# Fitting a minibinder to a Lon protease-like protein

A tryptophan, with the broadest side chain in the amino acid alphabet, sits on a strand of our target, a Lon protease-like protein from Nonomuraea. Facing it is a minibinder of 92 residues.

Target sequence: MVSWVFAAERSSVDGARHATRDRLARWGLHHRIAAAESLVGELVEAAVGTCDRFRLTLTTEDGLLRGEVERLDPVPSRPDRRAHHLLARLACCWGDAATPEGAADWFELPASGSIHA

Starting binder sequence: MSELERRRRLLSRRGRRYARRGTRNLRRYLARMPVDPDDPDSASTANINVDGLSYEEGLRLAEEFSRLPGVSAELVPVGPDVLGLAIVLRPR

Here is the predicted structure of the unmutated complex.
């Protein structure tokens, strides 16, 4: 598990994508980089303007890569009900949850061939 | 025969793998879902890609998940020509 905290600014989208790409390369999940990077970018873009900061968390467990973007100190605004085609095409499951600090959106991708034999 | 039905047949094998993984992992996720029993707005949602399953198989999964405490599951469109199992976990 690894986490980063970013300011919820447009410039942080590329930073979050880069952190995702770099970490997955270290975990030997090269075949998932494009999908994970795109999904993280989508979730982080949605977070810009709805909170002051966000926490990106990447986890590998039980043959899955989980990405989570938690909005910290959210402004009272619209809930993000994205039924985006990208999540539906790339993720095996996705969702959202309330957290003590705000709200989190998450996705899971298969981490096949690199974590379990 | 509709194009939606044809597409589902084409993706059946891939979609079954996703549905099996999604179902197993969702049971584990529901065990960890943060739900504040004192906050009705703390509901959590999850979606499983079931695009490769038949409509009847999707309905059966929705029924199975709906039997879990606090869980409401429904087969819904989650994108253009894409079906998903939409799951809501509530504190009550």
């Amino acid at each position: 598990m690894v986490s980063w905290v970013f300011a919820a600014e447009r410039s942080s989208v590329d930073g979050a994508r880069h952190a995702t790409r770099d970490r997955l390369a270290r975990w030997g999940l090269h075949h998932r980089i494009a999908a994970a990077e795109s999904l993280v970018g989508e979730l982080v873009e949605a977070a810009v303007g709805t909170c002051d900061r966000f926490r990106l968390t990447l986890t590998t467990e039980d043959g899955l890569l989980r990405g989570e973007v938690e909005r910290l100190d959210p402004v009272p605004s619209r809930p993000d009900r994205r039924a985006h085609h990208l999540l539906a095409r790339l993720a095996c499951c996705w969702g959202d949850a309330a957290t003590p600090e705000g709200a989190a959106d998450w996705f899971e991708l298969p981490a096949s061939g690199s974590i379990h034999a | 025969m509709s194009e939606l039905e044809r597409r589902r047949r084409l993706l059946s094998r891939r979609g079954r793998r996703y549905a099996r993984r999604g179902t197993r992992n969702l049971r584990r996720y529901l065990a960890r879902m943060p739900v504040d029993p004192d906050d009705p707005d703390s509901a959590s949602t999850a979606n499983i890609n079931v695009d490769g399953l038949s409509y009847e198989e999707g309905l059966r999964l929705a029924e199975e998940f709906s039997r879990l405490p606090g869980v409401s599951a429904e087969l819904v469109p989650v994108g253009p020509d894409v079906l998903g199992l939409a799951i809501v976990l509530r504190p009550r």

That tryptophan is the target's Trp106, and the binder's Tyr29 and Ala46 rest against it. The binder's first strand pairs with the target's backbone at Cys92, Trp94 and Asp96, while its second helix reaches Leu64 and Arg66. Every structure and outcome here is computed, with no binding experiment behind it.

All replacements are in the binder, and each mutant is made from the best design so far and compared with it.

## R32E

Q: Would R32E likely compromise the binder's hold on the target?

A: Unlikely; the predicted hold stays about the same. Position 32, on the second helix, makes no steady contact as arginine or glutamate, which may be why reversing its charge matters little in this pose. The starting design stays.

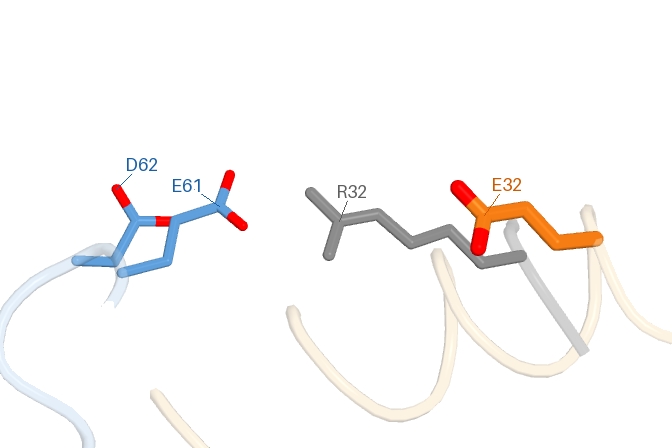
R32E near the target's Glu61 and Asp62, with the old side chain gray, the new one orange and target residues blue. In every panel, a dashed line is a polar contact in that particular model; some don't hold up in repeat predictions, and the text doesn't count them.

## Y29W

Q: Would Y29W strengthen the binder's grip?

A: No, modelled binding stays roughly where it was. Tyr29, on the second helix, lies against the target's Arg66 and Trp106 and hydrogen-bonds to the latter. Tryptophan keeps the packing and reaches Ala97 but loses the bond, perhaps an even trade. It is not kept.

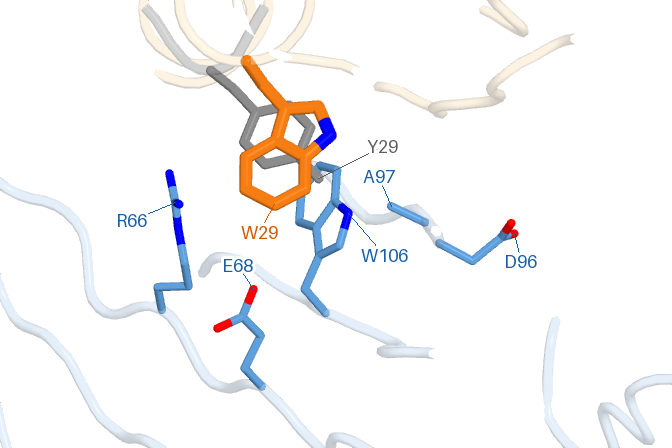
Y29W with the target's Arg66, Ala97 and Trp106.

## R21K

Q: Would the R21K mutant bind more weakly than the best design so far, or more strongly?

A: Probably neither; the predictions are roughly equal. Arg21, on the second helix, only grazes the target's Gly63 and Pro110. Lysine keeps the positive charge and leans on Leu64, a small difference that is not carried forward.

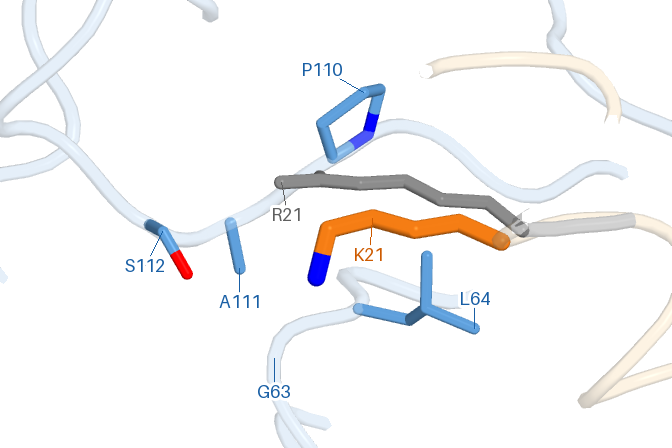
R21K beside the target's Gly63, Leu64 and Pro110.

## R28Q, T45K, A46K and V78I

Q: Would R28Q, T45K, A46K and V78I together disrupt binding?

A: Yes, predicted binding is weaker, and the mutant finds no reliable placement on the target. Beforehand, the binder's Thr45 hydrogen-bonds to the target's Asp96, Ala46 sits against Trp106, Val78 touches Trp94 and Arg28 brushes Asp62. A long, charged lysine may fit poorly where the small Ala46 lies, but no single replacement can be blamed. All are dropped.

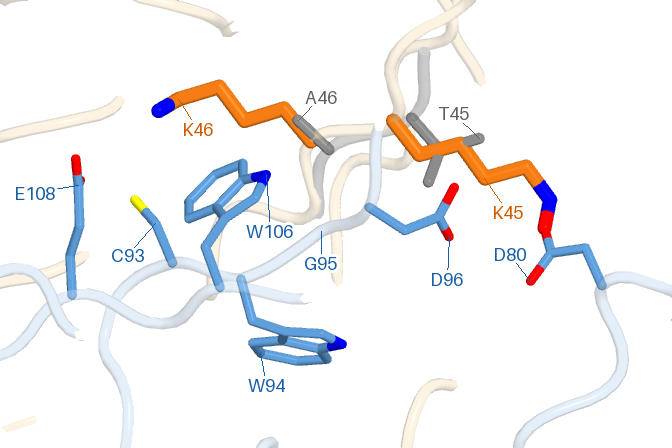
T45K and A46K with the target's Trp94, Asp96 and Trp106.

## R32G

Q: Does binding rise after R32G?

A: No, the prediction stays flat. Like the arginine it replaces, glycine has no lasting contact with the target. It can destabilize a helix, though no cost is apparent here. Arg32 remains.

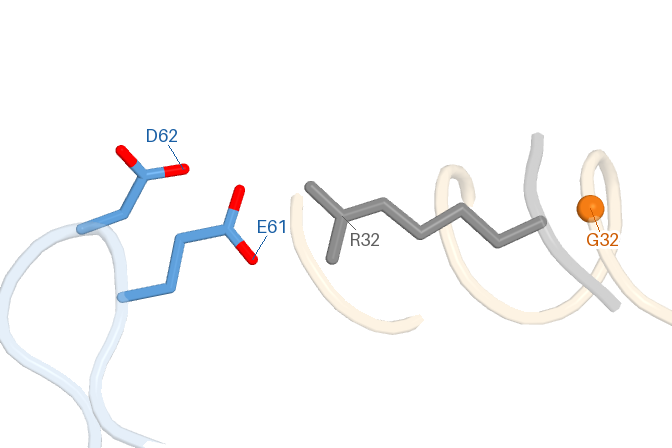
R32G near the target's Glu61 and Asp62.

## N25D, Y29R, R32Q and N47H

Q: Would N25D, Y29R, R32Q and N47H likely loosen the binder's hold?

A: Unlikely; the computed hold is much the same. Asp25 gives up Asn25's contact with the target's Leu64, and Arg29 abandons Trp106 and puts a positive charge near Arg66. Gln32 stays out of contact, while His47 preserves Asn47's backbone pairing and packing with Trp94. The contacts do not explain why the losses cost so little. The set is not kept.

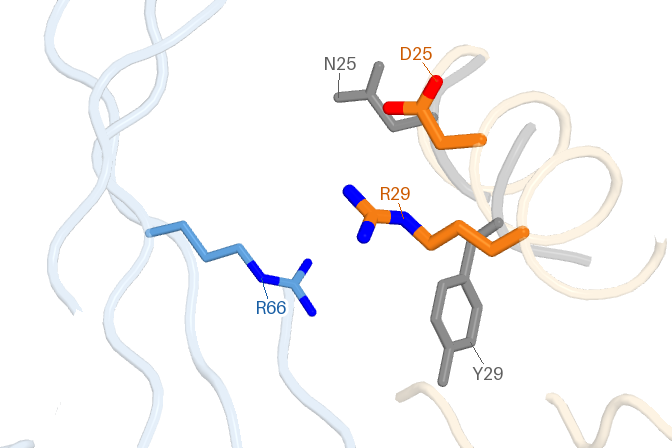
Y29R and N25D with the target's Arg66, the old binder superimposed on the new pose.

## R21K, R24F, N47Q and I48V

Q: Would R21K, R24F, N47Q and I48V tighten the grip?

A: No, the predicted grip weakens, and the binder's position becomes uncertain. In the starting design, Asn47 pairs with the target's Trp94, Ile48 skims Cys92 and Cys93, and Arg24 has no steady partner. R21K alone makes little difference, so suspicion falls on the other replacements or the combination. None is retained.

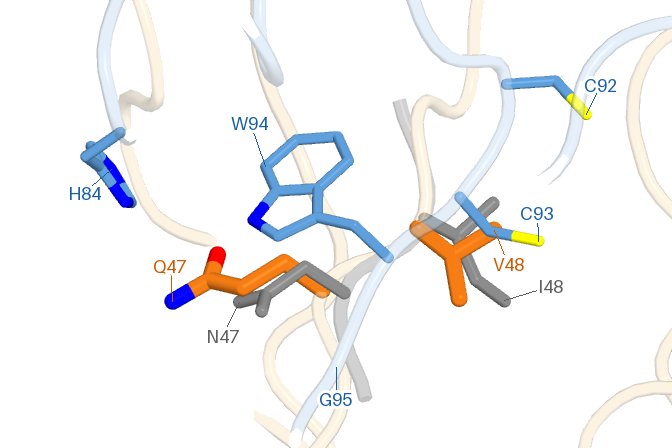
N47Q and I48V along the target's Cys92, Cys93 and Trp94.

## R21Y, N25H, P34E and I48M

Q: Would the mutant with R21Y, N25H, P34E and I48M be a weaker binder or a stronger one?

A: Probably neither; it is predicted to be about equal. His25 keeps Asn25's contact with the target's Leu64 and adds a hydrogen bond to Glu108. Tyr21 and Met48 touch only lightly, and Glu34 loses the loop proline's faint contact with Ala98. The binder shifts, and its first strand loses packing against Asp96 and Ala97, possibly offsetting the gain. The starting design stands.

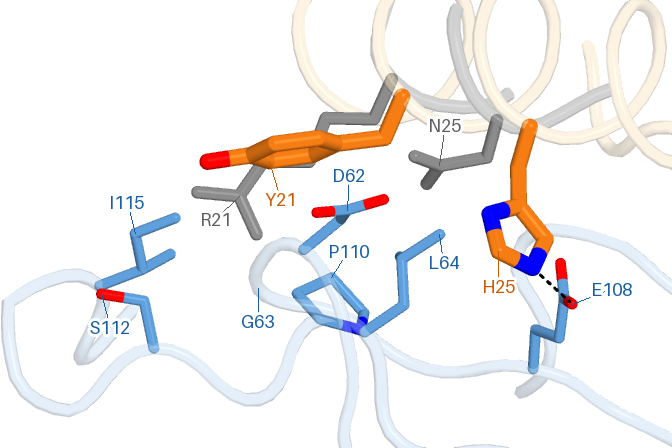
R21Y and N25H near the target's Leu64, Glu108 and Pro110.

## R21I, Y29L, A46G and V78L

Q: Would R21I, Y29L, A46G and V78L disrupt binding?

A: No, modelled binding looks undisturbed. Ile21 settles against the target's Leu64 and Pro110, and Leu78, on the second strand, adds Ala88 to its contact with Trp94. Around Trp106, however, Leu29 cannot make tyrosine's hydrogen bond and Gly46 offers less surface than alanine. These effects may cancel, and the set is left behind.

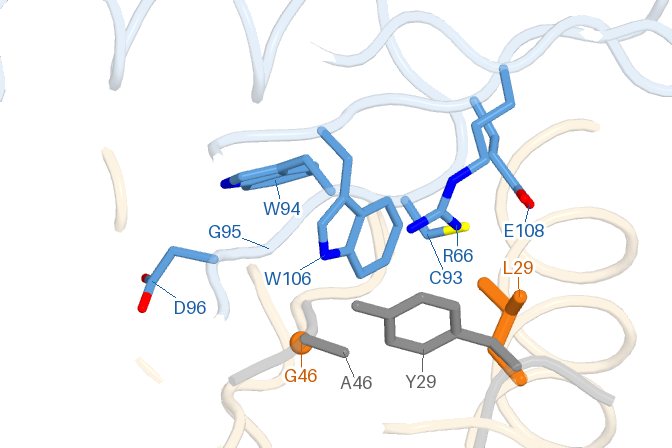
Y29L and A46G with the target's Arg66, Trp94 and Trp106.

## N47K

Q: Does binding rise with N47K?

A: No, it is predicted to stay level. Lysine pairs with the backbone of the target's Trp94 and lies against that residue, just as asparagine does. Main-chain bonds need no particular side chain, which may explain this tolerance. Asn47 stays.

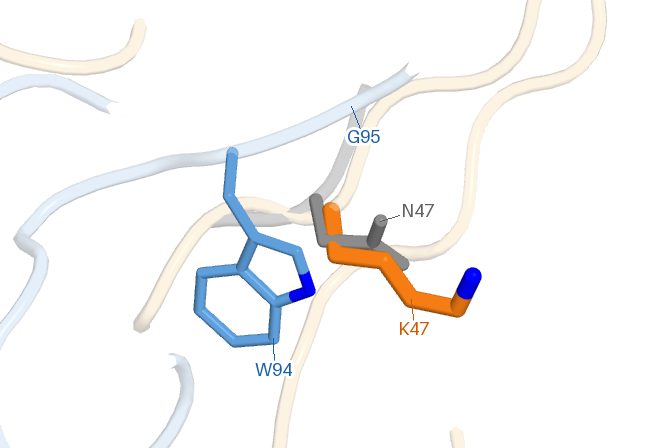
N47K beside the target's Trp94 and Gly95.

## N25L

Q: Would N25L likely compromise the hold on the target?

A: Unlikely; the predicted hold tightens greatly. Asn25, on the second helix, touches the target's Leu64, whereas leucine packs against Trp106 in a shifted pose. The binder's Arg24 now forms a salt bridge with Glu108 and Arg28 lies along Arg66 despite their like charges, while Tyr18 leaves Cys92.

A nonpolar side chain can cover an aromatic ring without burying a polar group, and this plausibly helps reseat the helix. The N25L mutant becomes the best design so far.

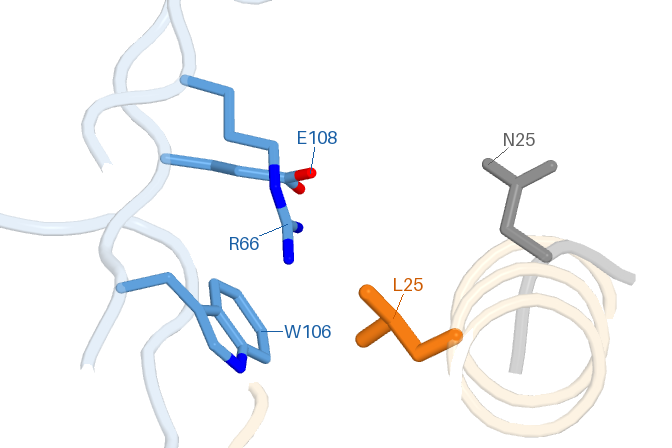
N25L with the target's Arg66, Trp106 and Glu108, the old binder superimposed on the new pose.

## R24E

Q: Would R24E strengthen the grip?

A: No, the modelled grip is far weaker. Glutamate cannot replace Arg24's salt bridge to the target's Glu108 and would be expected to repel that residue. The binder's Tyr29 and Ser44 also lose hydrogen bonds to the backbone of Asp96 and Ala98, suggesting that the salt bridge steadies the wider interface. Arg24 is kept.

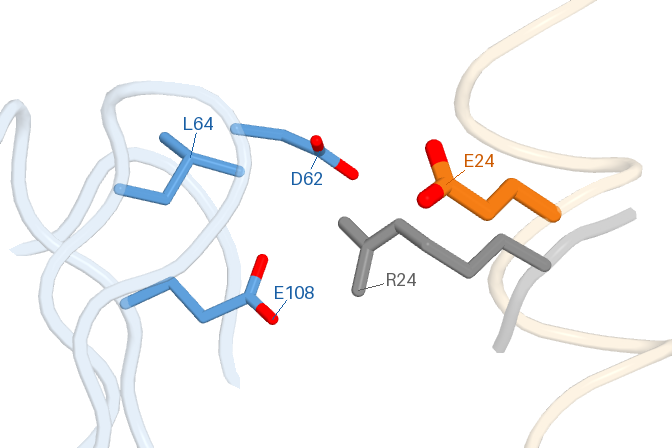
R24E near the target's Asp62, Leu64 and Glu108.

## Y29H, A43V, N49H and V50L

Q: Would adding Y29H, A43V, N49H and V50L make binding weaker or stronger?

A: Stronger, according to the prediction. His49, on the first strand, keeps asparagine's backbone pairing with the target's Cys92, adds a hydrogen bond to the backbone of Ala88, and packs against Trp94 instead of Cys92. His29 retains tyrosine's contacts with Ala97 and Trp106 but loses its bond to Asp96. In the loops, Val43 still only skims the target and Leu50 stays clear.

Histidine's ring can both pack and hydrogen-bond, making His49 a plausible contributor, but its effect is not isolated. All four replacements join Leu25 in the best design so far.

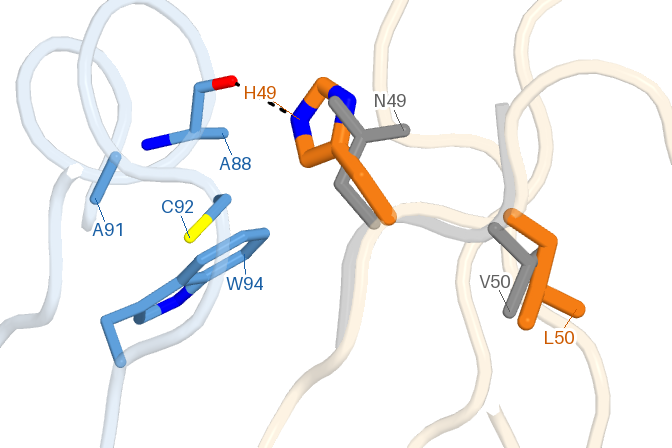
N49H and V50L with the target's Ala88, Cys92 and Trp94.

## L25H, S44K, T45N and H49M

Q: Would L25H, S44K, T45N and H49M disrupt binding?

A: Yes, predicted binding is severely disrupted. His25 turns to the target's Glu108, giving up leucine's packing on Cys93 and Trp106, and the binder shifts and loses Arg24's salt bridge. Lys44 and Met49 forfeit hydrogen bonds to the backbone of Ala98 and Ala88, while Asn45 keeps most of threonine's ties to Asp96. Any of these losses could contribute, and the set is discarded.

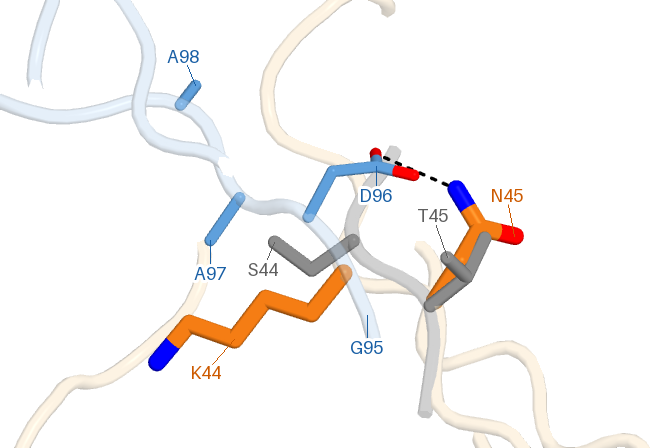
T45N and S44K along the target's Asp96, Ala97 and Ala98.

## L25Q, A31R, R32D and T45Y

Q: Does binding rise after L25Q, A31R, R32D and T45Y?

A: No, the prediction falls steeply. Gln25 also trades nonpolar packing for a bond to the target's Glu108, and Arg24's salt bridge again disappears. Tyr45 keeps the backbone pairing with Asp96 but loses threonine's other hydrogen bonds there. Position 31 stays out of contact.

The binder's Arg32, idle in the starting pose, forms salt bridges with Glu68 and Glu70 in the best design so far, and aspartate cannot. A position's role can therefore change with the pose, although this mutant cannot apportion the blame. It is dropped.

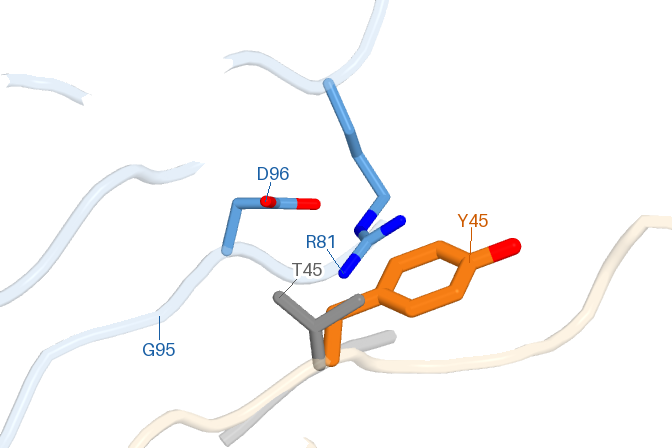
T45Y near the target's Arg81, Gly95 and Asp96.

## D51P

Q: Would D51P likely compromise the binder's hold?

A: Yes, the predicted hold is much weaker. Asp51, in the loop after the first strand, has no steady contact, while proline presses on the target's Cys92 and Trp94. The strand pairing slips by two residues: the binder's Thr45 now pairs with Ala98, and Asn47 with Asp96. Proline's rigid ring may force this rearrangement, so Asp51 stays.

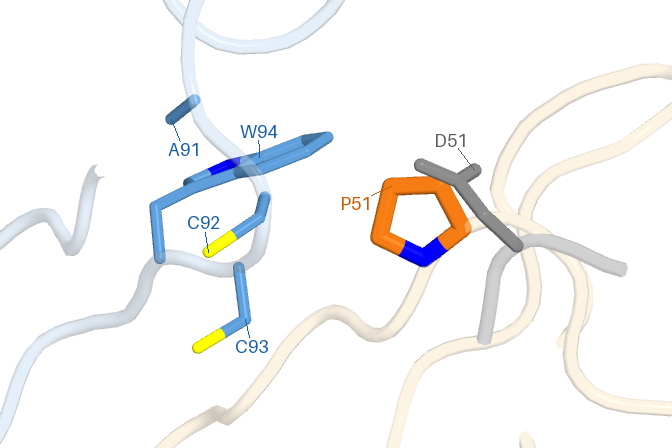
D51P with the target's Cys92, Cys93 and Trp94, the old binder superimposed on the new pose.

## L10F

Q: Would L10F strengthen the grip?

A: No, computed binding stays about where it was. Position 10 lies on the first helix, away from the target, and neither leucine nor the larger phenylalanine makes steady contact. Leu10 remains.

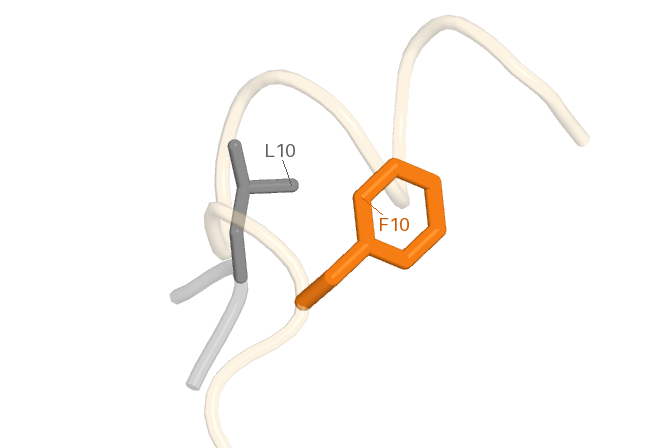
L10F, with no target residue near enough to be drawn.

## What this target wants from a binder

The best design overall carries N25L, Y29H, A43V, N49H and V50L. It is predicted to bind far better than the start, with a confidently modelled interface.

Final binder sequence: MSELERRRRLLSRRGRRYARRGTRLLRRHLARMPVDPDDPDSVSTANIHLDGLSYEEGLRLAEEFSRLPGVSAELVPVGPDVLGLAIVLRPR

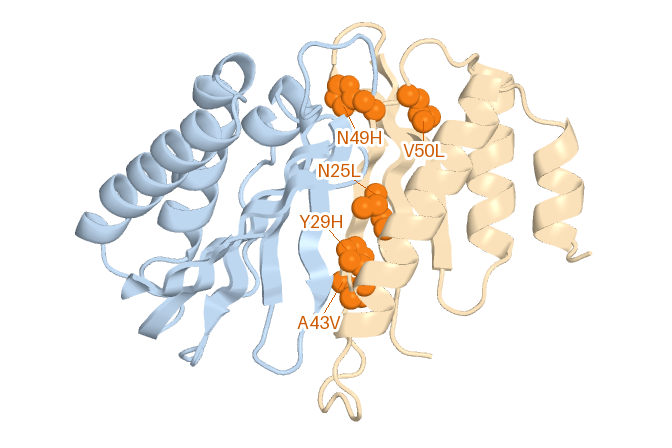
The whole final complex, with the target pale blue, the binder pale orange and side chains that differ from the start shown as orange spheres.

The predictions favor a binder strand whose positions 45, 47 and 49 pair with the target's Asp96, Trp94 and Cys92. Threonine at 45 adds hydrogen bonds to Asp96, Ser44 bonds to the backbone of Ala98, and a small Ala46 fits against Trp106. Position 47 accepts several side chains in the starting pose, while histidine at 49 reaches both Ala88 and Trp94.

On the second helix, the clearest predicted gain comes from nonpolar leucine at 25, which covers the target's Trp106 and Cys93. A ring that can hydrogen-bond, histidine or tyrosine, suits position 29 beside Trp106. Arginines meet the surrounding acids: the binder's Arg24 pairs with Glu108, Arg28 with Glu61, and Arg32 with Glu68 and Glu70, though only Arg24 is tested alone in this pose.

The predictions disfavor glutamate at 24 and proline at 51. Less certainly, since the evidence comes from combined replacements, they also argue against a polar substitute for Leu25, an acid at 32 in the final pose, and lysines at 45 and 46.